The target is an SRPBCC family protein from Actinomycetes. The site considered here runs along a helical stretch near its C-terminus and takes in neighbouring strand and loop residues, mixing nonpolar side chains with polar and charged ones.

Target sequence: MAVTRRVMRGVTPEAVFDVLRDGRTYADWVVGTRAIRVVEAGWPEPGTALHYTIGYGLLRKDDETRATAYEPGRRLEMEAKAWPAGSARIELRAEPVQDGTLVSIEEHPVRGFGALVHNPVLDLSIKIRNLETLRRLERQALRRA

The starting design, a 63-residue minibinder: MEDEEDEVEEELLYLAMKFEYYYAVIEIAHEMGGIDPEEYKKLVDKLDKEFMRGKEEILRRRR

Co-folded model of the target and the binder:
């Protein structure tokens, strides 16, 4: 399990969730996402999905993530097809702090991934990737001010 | 725009994305039945070591 946190100064939880509600933005802030193919109506209400293309170099795969819990301004939980195979539960949380918002990503591979579920080196690489994802999310949130 | 801190972060990001790709290849091969569980674990262990070596090398440049 990888947990990544960033304090986004000058950003409200509402601004973060304005970005999260716009399914088209995910190609702009989620590292590895090349394109959004479909945003299902009502995203991110539980049961709705984003259909996207992930890629690194010449490797590309069409996949999806489905919202499983949504608390506006506070929490979005999703079940995503995990790169490269299987699935992961991803939880984004936003909490107000003194001068901004503490945003966290928790990424937990679902059972059935074999040894990679418990690989701390892979967890570190996910954390590094998600640090950049949060930097990009911050930039998106600031643009909507 | 870049500063020195951003340069190290960019190198670490490239390393992470490269190794996630390598892990992806091994996972796909295992899922398709092309490598057995023992061979899979050996390859994962090798990737773990190479990732940590690469990370250490990037951070060493700051010295």
């Amino acid at each position: 399990m990888a947990v990544t946190r960033r304090v986004m100064r000058g950003v409200t939880p509402e601004a973060v969730f304005d970005v999260l509600r716009d399914g088209r933005t995910y190609a702009d802030w989620v590292v590895g996402t090349r394109a959004i193919r479909v945003v299902e109506a009502g995203w991110p209400e539980p049961g709705t999905a984003l259909h996207y293309t992930i890629g690194y170099g010449l490797l590309r795969k069409d996949d999806e993530t489905r919202a499983t819990a949504y608390e506006p301004g506070r929490r979005l939980e999703m079940e995503a097809k995990a790169w490269p195979a299987g699935s992961a539960r991803i939880e984004l949380r936003a909490e107000p702090v003194q001068d901004g918002t503490l945003v966290s990503i928790e990424e937990h591979p679902v059972r059935g991934f074999g040894a990679l579920v418990h690989n701390p080196v892979l967890d570190l690489s996910i954390k590094i990737r998600n640090l950049e994802t949060l930097r990009r999310l911050e930039r998106q949130a600031l643009r909507r001010a | 725009m870049e500063d020195e801190e951003d340069e190290v972060e960019e190198e670490l990001l490239y390393l992470a994305m490269k190794f996630e790709y390598y892990y992806a290849v091994i996972e796909i091969a295992h899922e398709m039945g092309g490598i057995d569980p023992e061979e899979y674990k050996k390859l994962v262990d090798k990737l773990d070591k190479e990732f940590m070596r690469g990370k250490e090398e990037i951070l060493r440049r700051r010295r």

All structures and outcomes here were computed, and none was confirmed by experiment. A script made each trial's changes on the best design so far, which I call the template. The starting design itself could not be placed reliably on the target.

Trial 1 made E9L in the binder's first helix, and the model suggested higher affinity than before. The binder now settled into a pose, with Leu9 against target Arg135. Arginine has a long aliphatic stem beneath its charge, which probably gave leucine a suitable surface. This variant became the template.

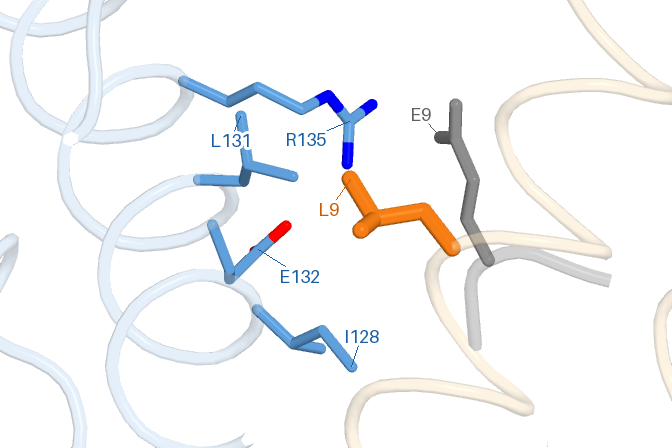
E9L beside target Ile128, Leu131, Glu132 and Arg135, with the old side chain gray, the new one orange and target residues blue. Each close-up shows one of several predicted models, with close polar atoms joined by dashes; the discussion ignores those that don't recur across predictions.

Trial 2 paired E20Q and A24G in the first helix, and I read the prediction as a gain for binding. Glu20 had formed a salt bridge with target Arg129 and a hydrogen bond to Ser125. Gln20 hydrogen-bonded to both and also to the Ser125 backbone, plausibly because an amide can donate as well as accept. Ala24 had grazed target Trp83 and Pro84, and Gly24 grazed only Pro84. Binder Met17 also gained contact with Arg129, while binder Ala16 lost its backbone hydrogen bond to Ser125. Both changes were kept, though neither can be credited alone.

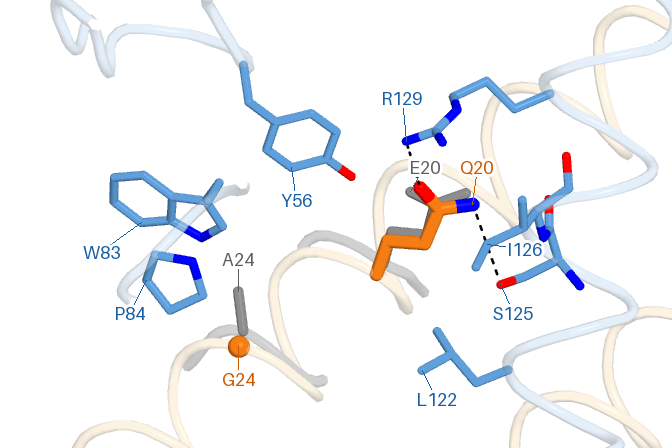
E20Q and A24G, with target residues including Trp83, Pro84, Ser125 and Arg129.

In trial 3, the E27M variant was expected to bind about as well as the template. Late in the first helix, Glu27 had lain against target Gly112, Phe113 and Leu116 and hydrogen-bonded to the Gly114 backbone. Methionine gave up that bond and Leu116 but reached target Pro84. The trade apparently came out even, and the template stayed.

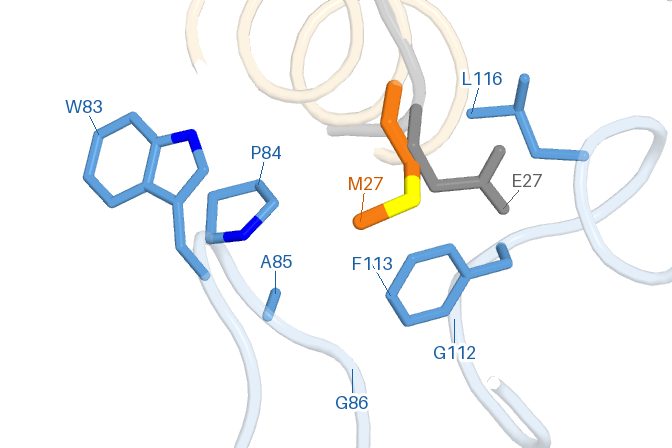
E27M, with target residues including Pro84, Gly112, Phe113 and Leu116.

The thing to know about K18A, in trial 4, is that it greatly weakened the predicted interaction. Lys18, in the first helix, had hydrogen-bonded to target Tyr56 through its own backbone, and the variant had no dependable placement. Alanine has the same backbone, so that contact does not explain the result. Lysine was retained.

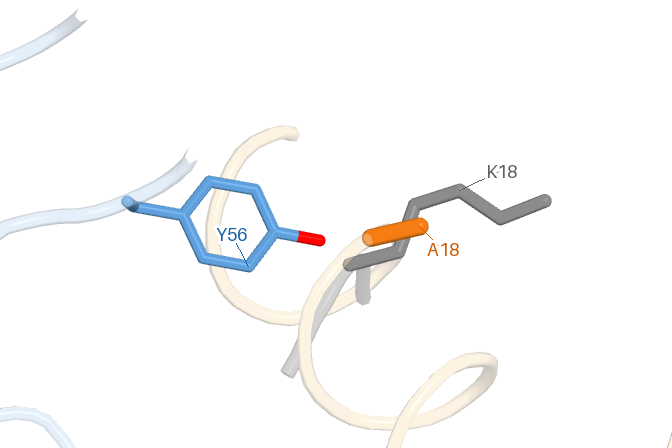
K18A laid onto the earlier design's pose, beside target Tyr56.

Trial 5 combined D6S, L9V and Q20H in the first helix, and the forecast was much weaker binding than the template's. The model could no longer position the binder with confidence. Asp6 had brushed target Arg135, Leu9 had rested on it, and Gln20 had bonded to target Ser125 and Arg129. Valine is shorter and less suited to a helix than leucine, and histidine may not reproduce the amide's geometry, but the blame cannot be divided. All three were dropped.

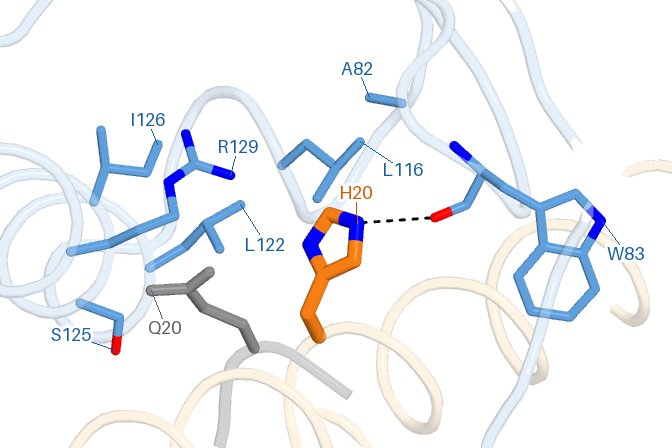
Q20H, with target residues including Trp83, Leu122, Ser125 and Arg129.

For trial 6, the model suggested that D48G, in the second helix, left affinity about where it was. Asp48 had hydrogen-bonded to target Asn119 and leaned on Val121, which glycine only skimmed. Binder Phe19 picked up target Val121, Leu122 and Ser125, while binder Tyr23 and Glu27 lost target Leu116 and binder Met52 lost Val121. These shifts may have cancelled out, and the change was not kept.

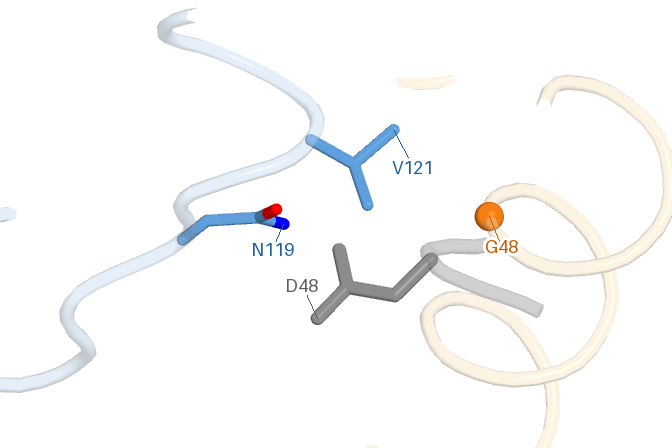
D48G beside target Asn119 and Val121.

Trial 7 tried L9Q, which I read as a large predicted loss for binding. Where Leu9 had held the first helix against target Arg135, the variant found no reliable pose. Glutamine is close to leucine in size but polar, and the original glutamate gave no reliable pose either, so I infer that this position needs nonpolar surface. Leucine stayed.

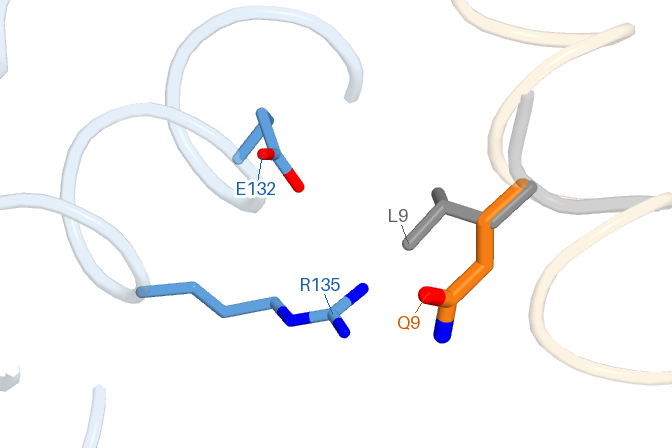
L9Q laid onto the earlier design's pose, beside target Glu132 and Arg135.

The E31L variant of trial 8 was expected to bind less tightly than the template. Near the end of the first helix, glutamate and leucine both sat against target Gly112, so the contacts offer no explanation. A charged residue may simply suit that location better, and Glu31 remained.

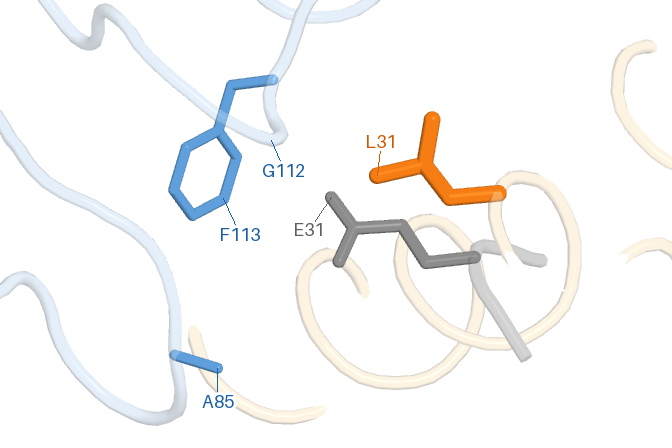
E31L beside target Ala85, Gly112 and Phe113.

The point about Y14E, in trial 9, is that it strengthened the modelled interaction. Tyr14, in the first helix, had only glanced off target Tyr56, and Glu14 made no lasting contact with the target. The benefit may have been indirect, since glutamate favors helices more than tyrosine does, but the contacts cannot settle that. The change entered the template.

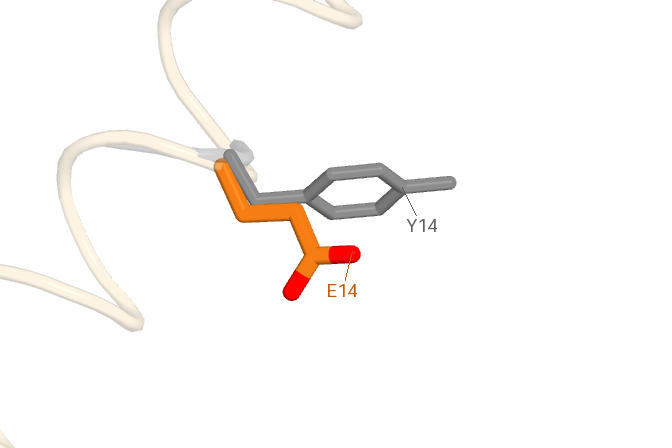
Y14E, with no target residue close enough to be drawn.

Trial 10 put E4L near the start of the first helix, and the prediction was stronger binding than the template's. Glu4 had lacked a steady partner on the target, whereas Leu4 lightly touched target Leu131, and binder Met1 came to rest there too. Nonpolar surface probably helped this end of the helix lie against the target. The change was carried forward.

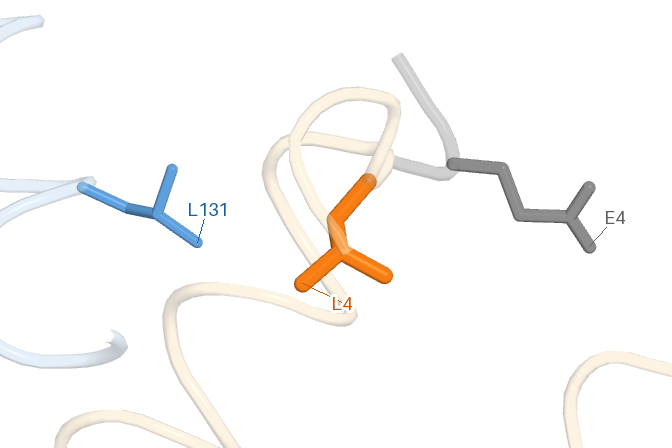
E4L beside target Leu131, with the old binder laid onto the new pose.

Trial 11 joined Y21L in the first helix with D48F and M52V in the second, and the model suggested far lower affinity. Leu21 kept the tyrosine's contacts with target Tyr56 and Leu59 but lost Trp83. Phe48 lay against target Asn119 and Val121 without the aspartate's hydrogen bond, and the shorter Val52 hardly reached Val121. Binder His30 gained target Phe113, but binder Ile28 lost Pro84, and binder Tyr23 and Val44 lost Leu116. I suspect the missing ring at position 21 mattered, although nothing isolated it. None of these changes was kept.

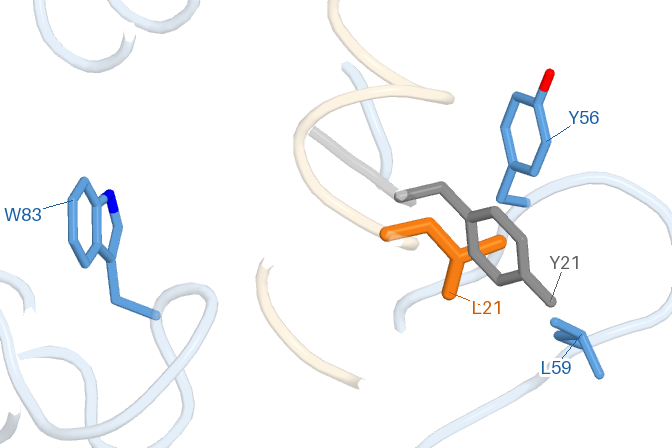
Y21L beside target Tyr56, Leu59 and Trp83.

As I saw the prediction for trial 12, I28R was a heavy loss for binding. Ile28, in the first helix, had rested on target Pro84, and with arginine the binder's position became uncertain. A long, charged side chain is probably a poor partner for that nonpolar ring. Isoleucine stayed.

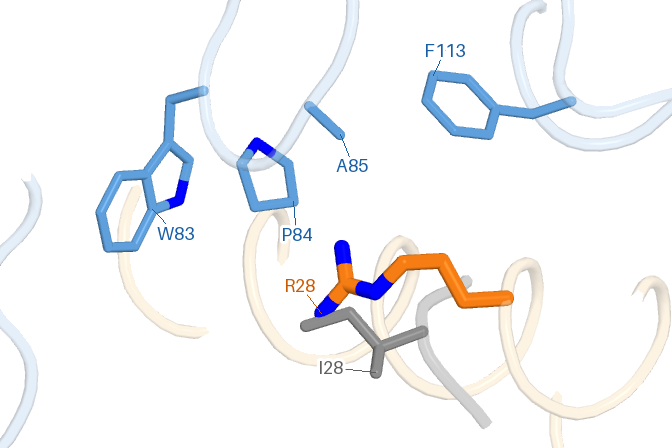
I28R beside target Trp83, Pro84, Ala85 and Phe113.

In trial 13, the M17A variant was expected to bind far less tightly than the template. From the middle of the first helix, Met17 had spanned target Tyr56, on a strand, and Arg129, on the helix. The variant could not be placed convincingly, presumably because a methyl group cannot fill that space. Methionine was retained.

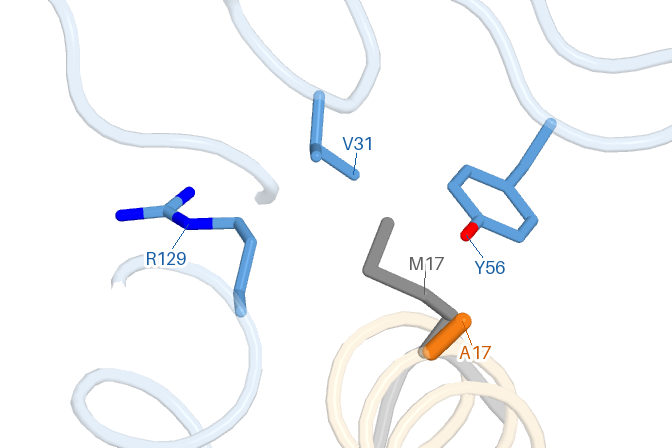
M17A beside target Val31, Tyr56 and Arg129.

What mattered about L12A and V44M, in trial 14, was that together they sharply weakened the computed interaction. In the first helix, Ala12 still met target Ile128, though with less surface to offer than leucine. In the second, Met44 lost the valine's contact with target Leu116. Binder Met1 and Tyr23 also came away from Leu131 and Leu116 respectively, while binder Phe19 gained Val121, Leu122 and Ser125. Either change could have been responsible, and both were discarded.

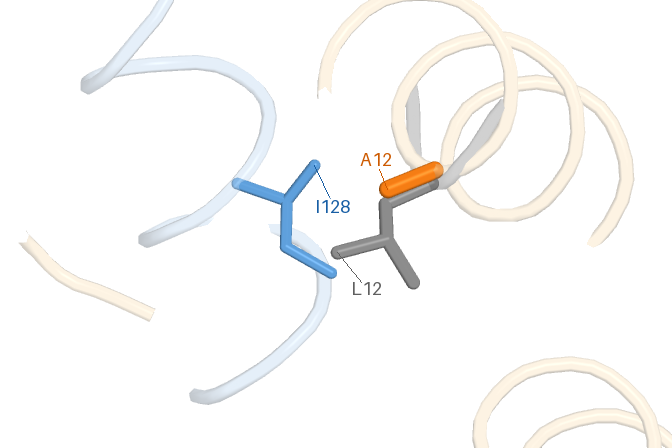
L12A beside target Ile128.

Trial 15 brought together F19Y, Y21F and E27M in the first helix, and the forecast was stronger binding than the template's. Phe19 had made no consistent contact, but Tyr19 lay along target Val121, Leu122 and Ser125 and hydrogen-bonded to the Leu122 backbone, presumably through its added hydroxyl. Phe21 kept target Tyr56, Leu59 and Trp83 and added a hydrogen bond from its own backbone to Trp83. Met27 kept target Phe113 and added Pro84. Binder Glu31 also reached Phe113, while binder Met1 lost Leu131 and binder Tyr23 and Val44 lost Leu116. E27M alone had been neutral on an earlier template, so the gain may reflect the aromatic changes or the combination. All three were adopted.

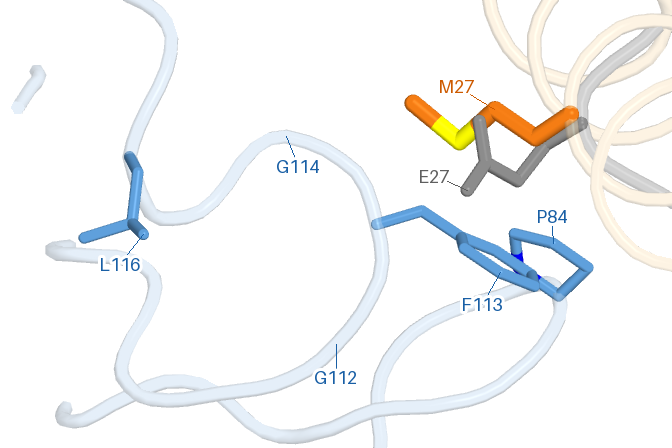
E27M beside target Pro84, Gly112, Phe113, Gly114 and Leu116.

For trial 16, the model suggested that G34K left affinity about where it was. The position lies in the loop between the binder's helices, and neither residue engaged the target steadily, which probably explains the indifference. The template was unchanged.

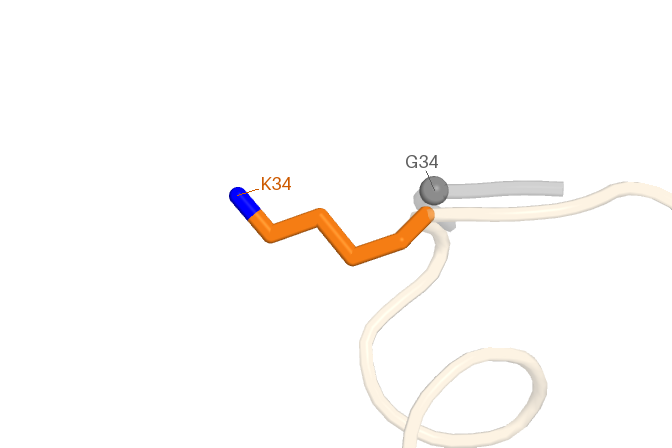
G34K, with no target residue close enough to be drawn.

The best design overall came from trial 15 and carried E4L, E9L, Y14E, F19Y, E20Q, Y21F, A24G and E27M. It had a confidently modelled interface and was predicted to bind far better than the start.

Final sequence: MEDLEDEVLEELLELAMKYQFYYGVIMIAHEMGGIDPEEYKKLVDKLDKEFMRGKEEILRRRR

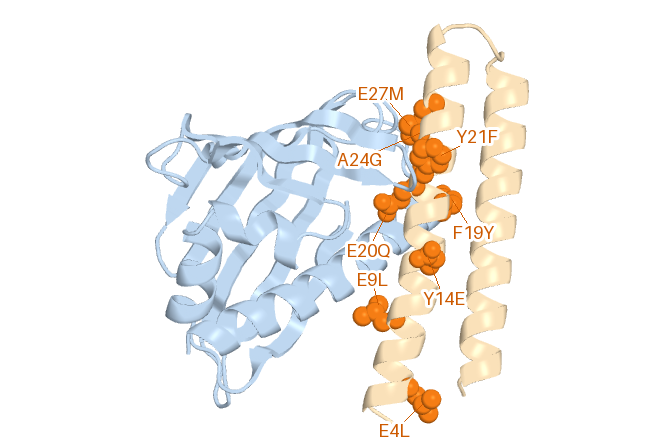
The whole final complex, with the target pale blue, the binder pale orange and side chains that differ from the start as orange spheres.

For this target, the predictions favor a long binder helix with a mostly nonpolar face and well-placed hydrogen bonds. At one end, they favor leucine at position 4 near target Leu131, and at position 9 against Leu131, Glu132 and Arg135. In the middle, they favor a long nonpolar side chain at 17 between target Val31, Tyr56 and Arg129, and farther on, isoleucine at 28 against Pro84. With support only from combined changes, they also favor glutamine at 20 for target Ser125 and Arg129, tyrosine at 19 for the Leu122 backbone, an aromatic ring at 21 for Tyr56, Leu59 and Trp83, and leucine at 12 for Ile128. Binder Leu13 and Ala16 filled out this face, and Phe51 and Met52 of the second helix covered target Val121, though none was tested alone.

The predictions argue against polar side chains at 9, arginine at 28 and trimming 17 to alanine. They also favor keeping binder Glu14, Lys18 and Glu31, for reasons the contacts did not reveal, so swapping charged residues for nonpolar ones indiscriminately is best avoided.